Interviewer: The surface in question is a greasy patch, ringed by charged residues, on the STAS/SEC14 domain-containing protein from Gammaproteobacteria. A 65-residue minibinder covers it.
The target sequence: MPVKTVIDIEKNLVTHTINGGFGLVDIEPAWRAMLVDPKFQAGMNVLWDFRLGMQTSSFSADDMRHIVSMTAEHIKQRGAEYKLALLAPRDLYFGLSRMFEAYGDEIPIKIHAFRSMQEALDWLKE
The starting binder: MSEAVQQALFIAGLLLFFFFEQELARAYKKGNEDDIKEKAEELADKAEDLFEDFEEEFEEEEEEE

The predicted pose of the binder on its target:
């Protein structure tokens, strides 16, 4: 199982740690499993740690539609007003910049990428 | 499609997933469940279109030709 999920009620934080090959077939079940974990509470912050992950497949446009539909179906359980941290060995800045250029500044920014676990944790507790 | 382009597209897809996840959460907080269904269809169309635009842009950068 490439995704290990730890829910820390004291930190109000879900941490997904990826180790090895992964794709959407691993990400989506981890997201769904988080929602039914007895420790999960709606609106918990989340950190995805991709530092040791190696993607084995690409998304498709159909995958994007599926993901949005799946998320909408469960959004009441997921909650709102949470921060999402991405921990990756690569600079995600280019990807984030392209998304903001396409969308503008209308969308609230509670997503941030980091290369350091400590920086991510510091931001998540703000 | 090269390994670098595949990786860029995967990262773009993840960012879109998480980005639209938060958009749906925000819409849910502001509206009722009927509004969420309509918003989800709107966001799914946008996510699909944005991802296709990224595919075209990343593949064009790769071609250099």
């Amino acid at each position: 199982m490439p995704v290990k999920t730890v829910i820390d009620i004291e930190k109000n934080l879900v941490t997904h740690t990826i180790n090895g090959g992964f794709g959407l077939v691993d990400i989506e079940p981890a997201w769904r499993a988080m929602l039914v974990d007895p420790k999960f509470q709606a609106g918990m912050n989340v950190l995805w740690d991709f530092r040791l992950g190696m993607q084995t497949s690409s998304f498709s446009a159909d995958d994007m539609r599926h993901i949005v539909s799946m998320t909408a179906e469960h959004i009441k359980q997921r909650g709102a007003e949470y921060k999402l941290a991405l921990l990756a060995p690569r600079d995600l800045y280019f990807g984030l910049s392209r998304m903001f250029e396409a969308y503008g500044d209308e969308i609230p920014i509670k997503i941030h990428a980091f290369r350091s676990m400590q920086e991510a944790l510091d931001w998540l507790k703000e | 499609m090269s390994e670098a382009v595949q990786q860029a597209l995967f990262i773009a897809g993840l960012l879109l997933f998480f980005f639209f996840e938060q958009e749906l959460a925000r819409a849910y907080k502001k509206g009722n469940e009927d509004d969420i269904k309509e918003k989800a269809e709107e966001l799914a169309d946008k996510a699909e279109d944005l991802f296709e635009d990224f595919e075209e842009e990343f593949e064009e950068e790769e071609e250099e030709e």
The target's L24, I27, W31, M64, I67, V68, L84, L86, M99 and Y103 supply much of the patch, with R65, R78, E81, R90 and R98 around them. The binder covers it mostly with its first helix, while its second helix lies near the target's R65, M99 and Y103. How firm is the evidence?

Designer: Every structure and every change in binding discussed here is a model's computed prediction, not a laboratory observation. Whether any of these designs really binds is unknown.

Interviewer: The first variant combines F10T, L24A and A44R. F10 and L24 are on helix 1, A44 on helix 2. What happens?

Designer: Predicted affinity falls sharply, so the starting design remains the incumbent. There, F10 fills a pocket lined by the target's F22, G23, Q55, S57, S58 and F59, L24 meets V68, T71, A72 and I75, and A44 touches R65 and V68. The model cannot place the variant reliably, so its new contacts are unreadable. Two large hydrophobic side chains shrink and an arginine arrives near the target's R65, which plausibly hurts, but the three effects can't be separated.

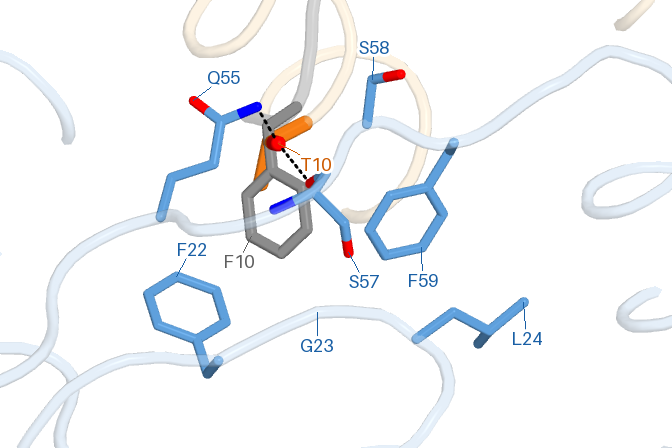
F10T with the old side chain in gray, the new one in orange and the target's F22, G23, L24, Q55, S57, S58 and F59 in blue. Throughout, dashed lines are the polar contacts of just the one model drawn; the description keeps to bonds found in a majority of the models.

Interviewer: Next come Q7E, F17W and E23G, all on helix 1.

Designer: Predicted affinity rises, and this variant becomes the incumbent. Q7 hydrogen-bonds to the target's R90; E7 forms a salt bridge with it. F17 sits against I27, W31 and I67, and W17 keeps all three while adding L24 and a hydrogen bond to T71. G23 gives up a contact with I107. A charge pair and a larger aromatic ring are likely reasons, though the mutations arrive together.

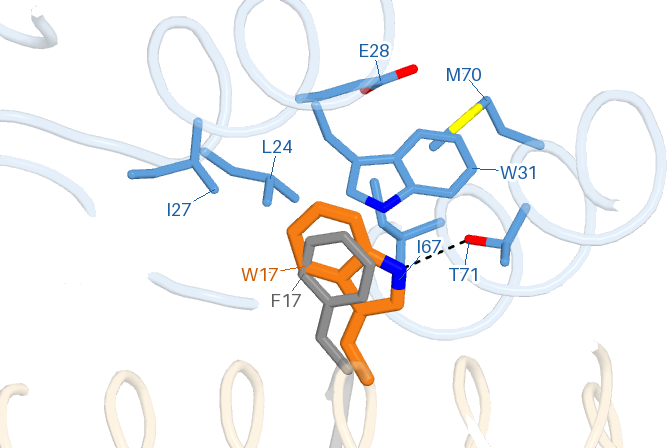
F17W beside the target's L24, I27, E28, W31, I67, M70 and T71.

Interviewer: And F10K, L16Y and Q22L, again on helix 1?

Designer: Predicted affinity falls sharply; the incumbent stands. K10 loses the target's F22, G23 and F59, keeping Q55 and touching S58. Y16 holds M64 but trades F100 for M99. L22 still touches Y82, K110 and I111, yet the hydrogen bonds from Q22's side chain to Y82 and K110 are gone, since leucine's can't form them. The binder also shifts, and E7 loses its salt bridge with R90, so no single mutation can be blamed.

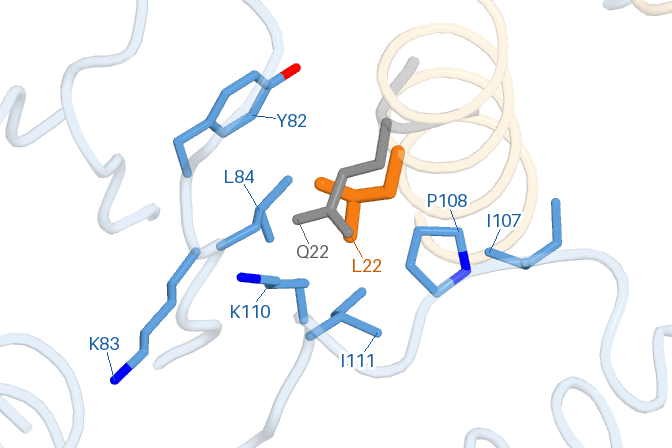
Q22L near the target's Y82, K83, L84, I107, P108, K110 and I111.

Interviewer: What does F10R do alongside E52Y on helix 2?

Designer: Predicted affinity falls, and neither mutation is kept. R10 touches the target's S58 and its backbone hydrogen-bonds to Q55, but F22, G23 and F59 lose their aromatic partner. E52 rests on A61, whereas Y52 has no steady contact. A charged side chain probably suits the F10 pocket poorly, though E52Y may share the cost.

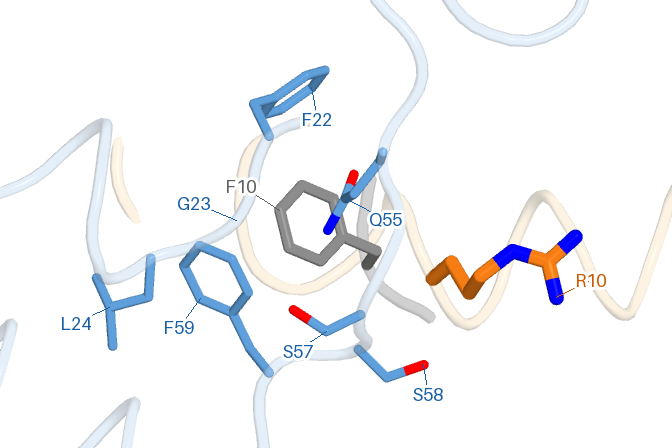
F10R at the pocket formed by the target's F22, G23, L24, Q55, S57, S58 and F59.

Interviewer: Then F10A, with F51H and E55M on helix 2?

Designer: Predicted affinity falls, leaving the incumbent in place. A10 reaches only the target's Q55. F51 covers F59, S60, A61 and M64; H51 keeps S60 and hydrogen-bonds to the backbone of F59. E55 has only marginal contacts, and M55 has none that last. Lost hydrophobic cover is the likely theme, but the whole binder moves, which blurs the cause.

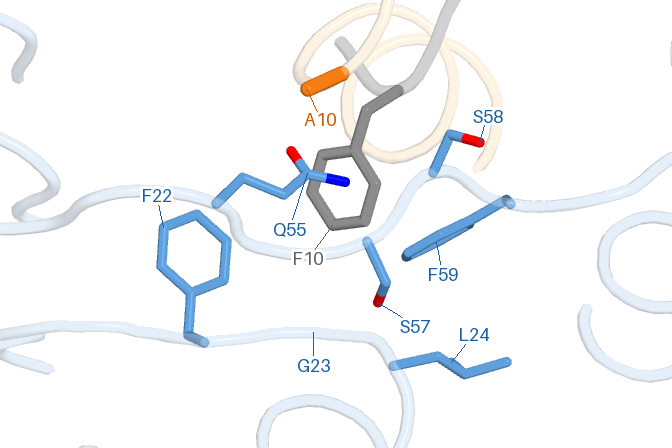
F10A with the target's F22, G23, L24, Q55, S57, S58 and F59.

Interviewer: What about I11M on helix 1 with L50I on helix 2?

Designer: Predicted affinity rises, and both mutations carry forward. I11 leans on the target's L92, Y93 and L96, while M11 turns to F50 and L86. L50 has no steady partner in the incumbent, but I50 meets Y103. Both positions stay hydrophobic and find greasy neighbors, a plausible reason for the gain, though its split between them is unknown.

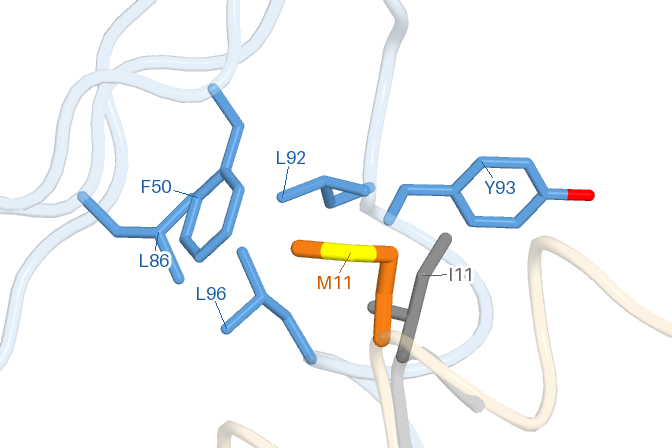
I11M among the target's F50, L86, L92, Y93 and L96.

Interviewer: Now F19I and F20A on helix 1, plus F58L near the end of helix 2.

Designer: Predicted affinity rises again, making this the new incumbent. I19 keeps the target's F100, Y103 and I111, gives up I109 and gains L96 and M99. F20 touches only V68, and A20 has just a faint contact with V68 and Y103. Position 58 has no steady contact either way. Perhaps I19 fits its greasy surroundings well while F20 had little to lose, but the variant doesn't separate them.

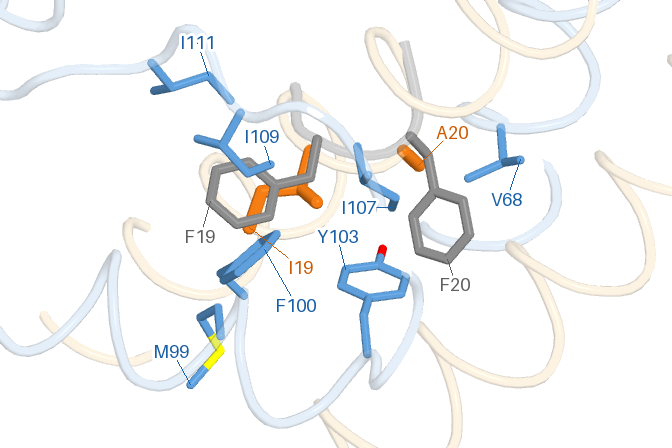
F19I and F20A near the target's V68, M99, F100, Y103, I107, I109 and I111.

Interviewer: How does W17E fare, combined with E52R and F54N on helix 2?

Designer: Predicted affinity falls sharply, and the incumbent keeps its place. W17 touches the target's L24, I27, W31 and I67 and hydrogen-bonds to T71; E17 retains only I67. Position 52 stays marginal at A61, while N54 swaps a contact with M99 for a hydrogen bond to R98. Putting a negative charge among hydrophobic residues is the likeliest problem, though F54N may contribute.

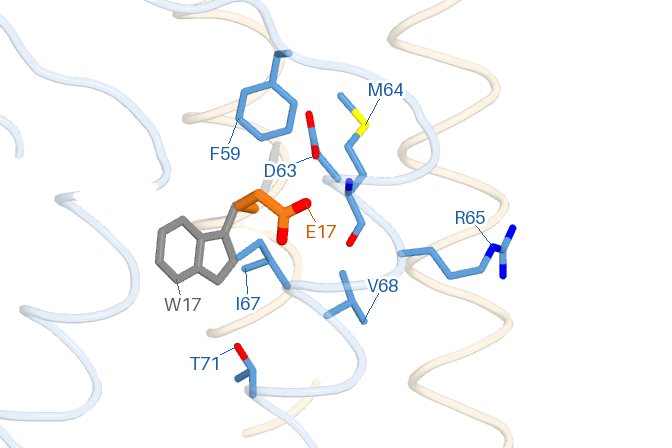
W17E with the target's F59, D63, M64, R65, I67, V68 and T71.

Interviewer: How does M11Q pair with L14F, one helical turn further along helix 1?

Designer: Predicted affinity falls, so M11 and L14 stay. Q11 leaves the target's F50 for L92. L14 sits on F50 and F59; F14 keeps F50 and gains W48 and L86 but loses F59. The backbone hydrogen bond from L16 to Y103 also disappears. A polar glutamine may be a poor match for this greasy area, but F14's share is unclear.

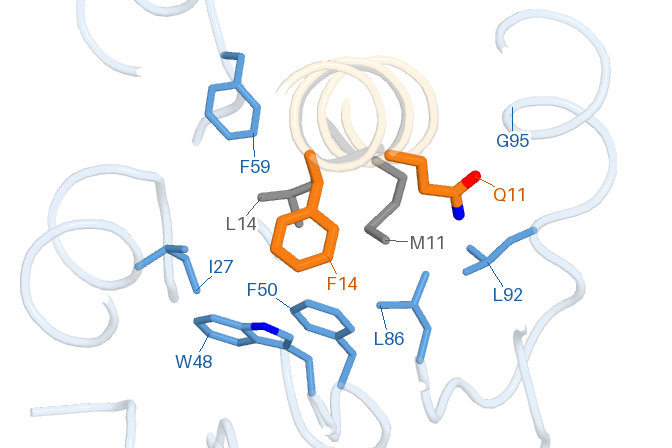
L14F and M11Q around the target's I27, W48, F50, F59, L86, L92 and G95.

Interviewer: F18A on helix 1, with F54A and E57K on helix 2?

Designer: Predicted affinity falls; none of the three is adopted. F18 covers the target's W48, L84 and L86, while A18 keeps L84 and picks up I111. A54 loses M99. E57 forms a salt bridge with R98, and K57, carrying the same charge as R98, cannot. Less hydrophobic cover and a lost charge pair both fit the result.

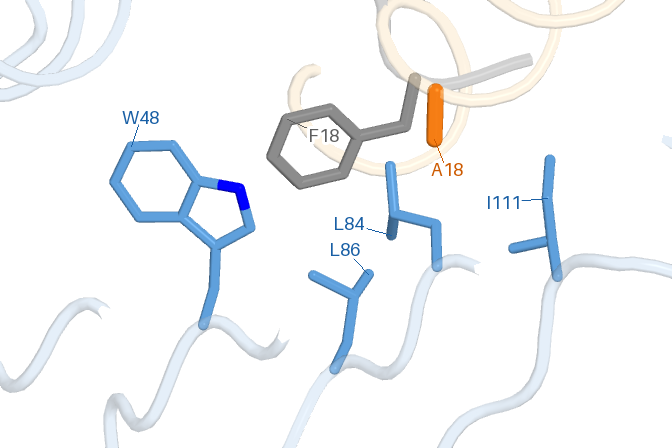
F18A by the target's W48, L84, L86 and I111.

Interviewer: Here's another set: Q6N and L16Y on helix 1, F54K on helix 2.

Designer: Predicted affinity falls sharply, and the incumbent holds. Q6 has only a faint contact with the target's Q55, which N6 loses. Y16 keeps M64 and Y103 and gains F100, but drops M99 and the backbone hydrogen bond to Y103. K54 still touches M99. Tyrosine's bulk may fit badly at position 16, yet the contacts alone don't account for so large a drop.

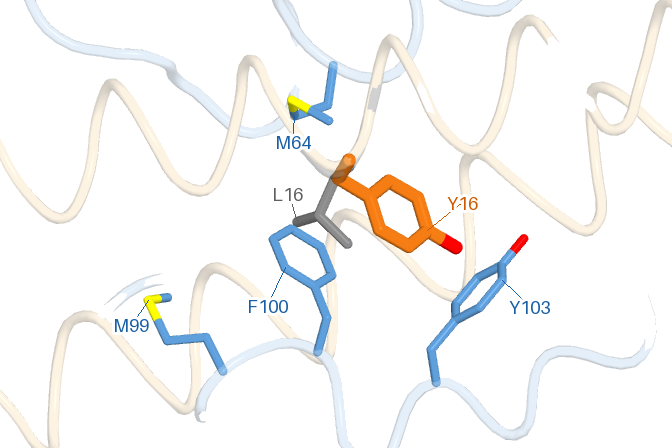
L16Y facing the target's M64, M99, F100 and Y103.

Interviewer: L9Y and L24F on helix 1, with E41G on helix 2?

Designer: Predicted affinity falls sharply, so all three are dropped. F24 keeps the target's T71, A72 and I75 and even adds V68. Y9 gains a marginal touch on F59, and G41 loses a similarly faint one with R65. These contacts don't explain the drop; more contact at position 24 evidently doesn't guarantee a better prediction.

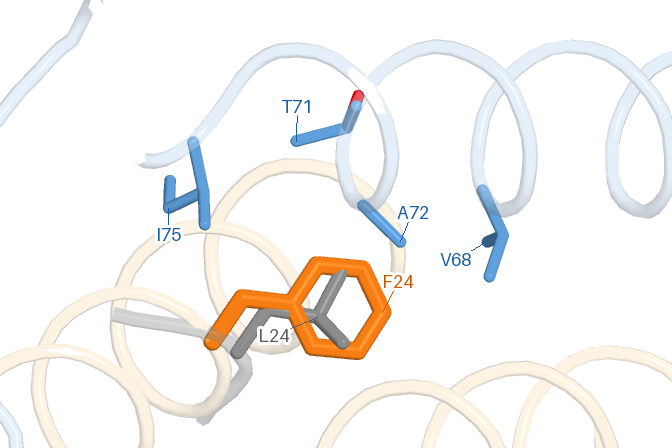
L24F against the target's V68, T71, A72 and I75.

Interviewer: What if L14F comes with F54A instead?

Designer: Predicted affinity falls, and the incumbent is unchanged. F14 again loses the target's F59, this time touching I27, W48, F50 and L86. A54 gives up M99 for a marginal contact with R98. The backbone hydrogen bond from L16 to Y103 is lost too. F14 may disturb its neighbors, but trimming F54 could matter as much.

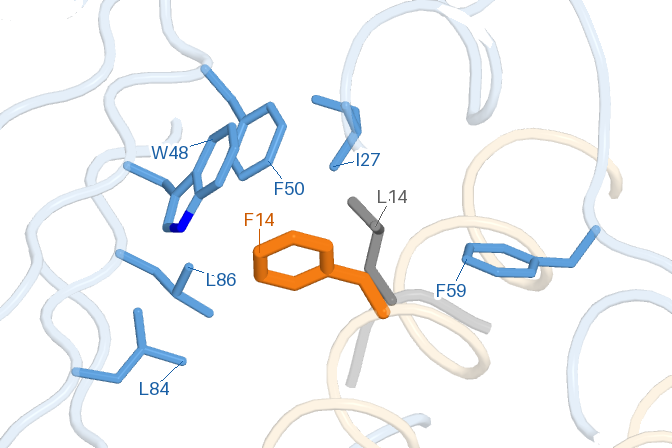
L14F near the target's I27, W48, F50, F59, L84 and L86.

Interviewer: Consider W17M and E21L on helix 1 with F51W on helix 2.

Designer: Predicted affinity falls, and the incumbent's residues remain. M17 keeps the target's L24 and I67 and gains M64, but loses I27, W31 and the hydrogen bond to T71. E21 hydrogen-bonds to W31 and Y82 and forms a salt bridge with R78; L21 has only V68 and T71. W51 still meets F59. Losing those polar and charged partners is a reasonable explanation, with the blame shared.

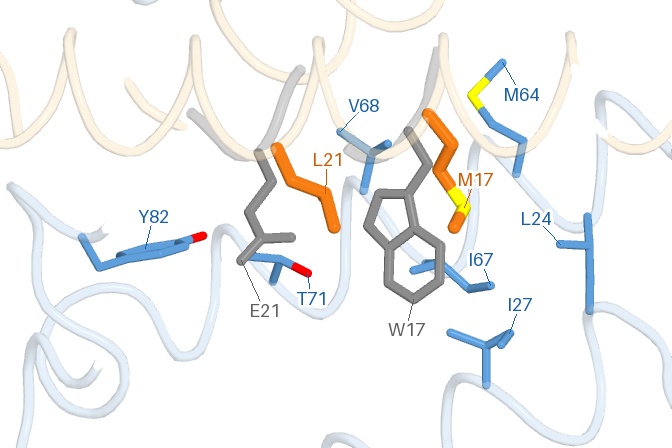
W17M and E21L with the target's L24, I27, M64, I67, V68, T71 and Y82.

Interviewer: And W17Q, joined by I36L and I50V on helix 2?

Designer: Predicted affinity falls sharply, and W17 stays. Q17 keeps only the target's I67. L36 exchanges a contact with A72 for a faint one with I75, and V50 retains A102 but loses M99 and Y103. A smaller, polar side chain likely leaves the tryptophan's greasy site poorly filled, although V50 also gives up cover.

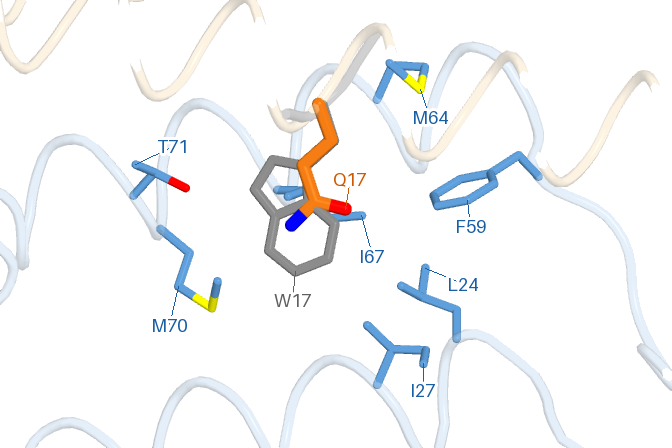
W17Q beside the target's L24, I27, F59, M64, I67, M70 and T71.

Interviewer: E3Q and R26E, both on helix 1: what do they do?

Designer: Predicted affinity is essentially flat, so the incumbent stays. Position 3 has only a faint contact with the target's Q55 either way. R26 hydrogen-bonds to the backbone of E106 and touches P108; E26 keeps only P108. That hydrogen bond may be worth little here, unless small effects cancel.

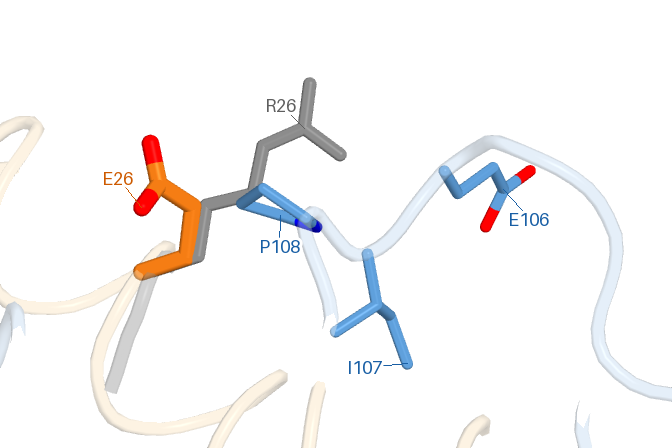
R26E close to the target's E106, I107 and P108.

Interviewer: And E7R with L16A on helix 1, plus F54L on helix 2?

Designer: Predicted affinity falls, and the mutations are set aside. E7 pairs with the target's R90, whereas R7 forms its salt bridge with D91 instead. A16 keeps M64 and M99 but loses Y103, including the backbone hydrogen bond. L54 trades M99 for R98. Reduced hydrophobic bulk may explain part of it, but the swapped charge pair can't be ruled out.

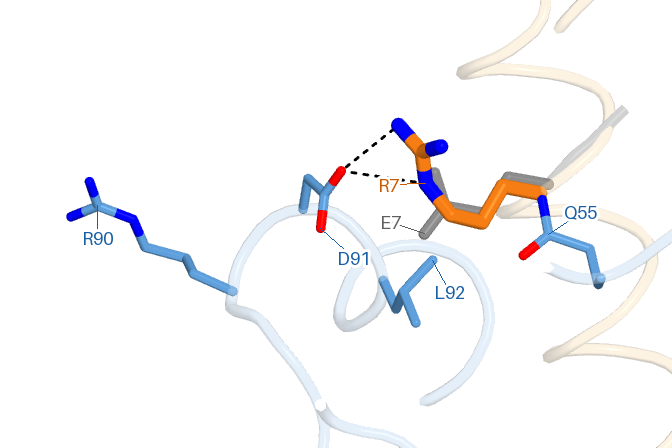
E7R near the target's Q55, R90, D91 and L92.

Interviewer: Now L15A and R26S, again on helix 1.

Designer: Predicted affinity hardly moves, and the incumbent remains. L15 touches the target's L86, G95, L96 and M99; A15 keeps the last two. S26 loses the hydrogen bond to the backbone of E106 but stays on P108. K46 gains a salt bridge with E106, which may offset some loss.

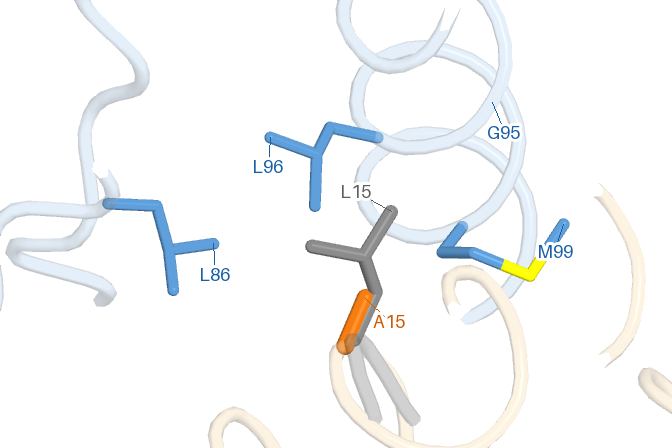
L15A by the target's L86, G95, L96 and M99.

Interviewer: Which design is the overall best, then?

Designer: The incumbent carrying Q7E, I11M, F17W, F19I, F20A, E23G, L50I and F58L. Its predicted affinity is far above the starting design's.
The final binder: MSEAVQEALFMAGLLLWFIAEQGLARAYKKGNEDDIKEKAEELADKAEDIFEDFEEELEEEEEEE

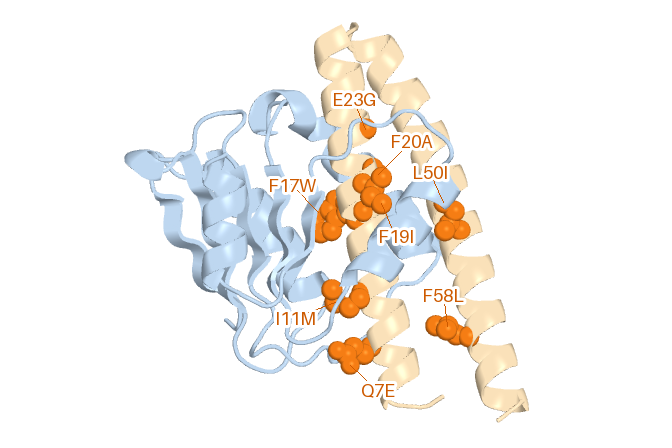
The whole final complex, with the target in pale blue, the binder in pale orange and the side chains that differ from the start as orange spheres.

Interviewer: What does this target want from a binder?

Designer: The predictions favor a first helix with large hydrophobic side chains at its core. At position 10 they favor phenylalanine in the pocket around the target's F22 and F59: threonine, lysine, arginine and alanine all accompany falls. At 17 they favor tryptophan, against L24, I27, W31 and I67; glutamate, glutamine and methionine all fare worse. Leucine looks best at 14, 16 and 24, where both larger and smaller replacements fail at 16 and 24, and phenylalanine fails twice at 14. Isoleucine at 19 and phenylalanine at 18 also suit greasy surroundings.

Polar partners matter around that core. The predictions favor glutamate at 7 facing the target's R90, glutamate at 21 near R78, and glutamine at 22 near Y82 and K110. On helix 2, they favor keeping F54 by M99, E57 by R98 and isoleucine at 50 near Y103. Positions 15 and 26 look more forgiving.

What to avoid is charge or lost bulk in the greasy sites, reversed charge beside the target's arginines, and the assumption that more contacts mean higher predicted affinity. Since every variant combines mutations, these remain leanings about single positions, not proof.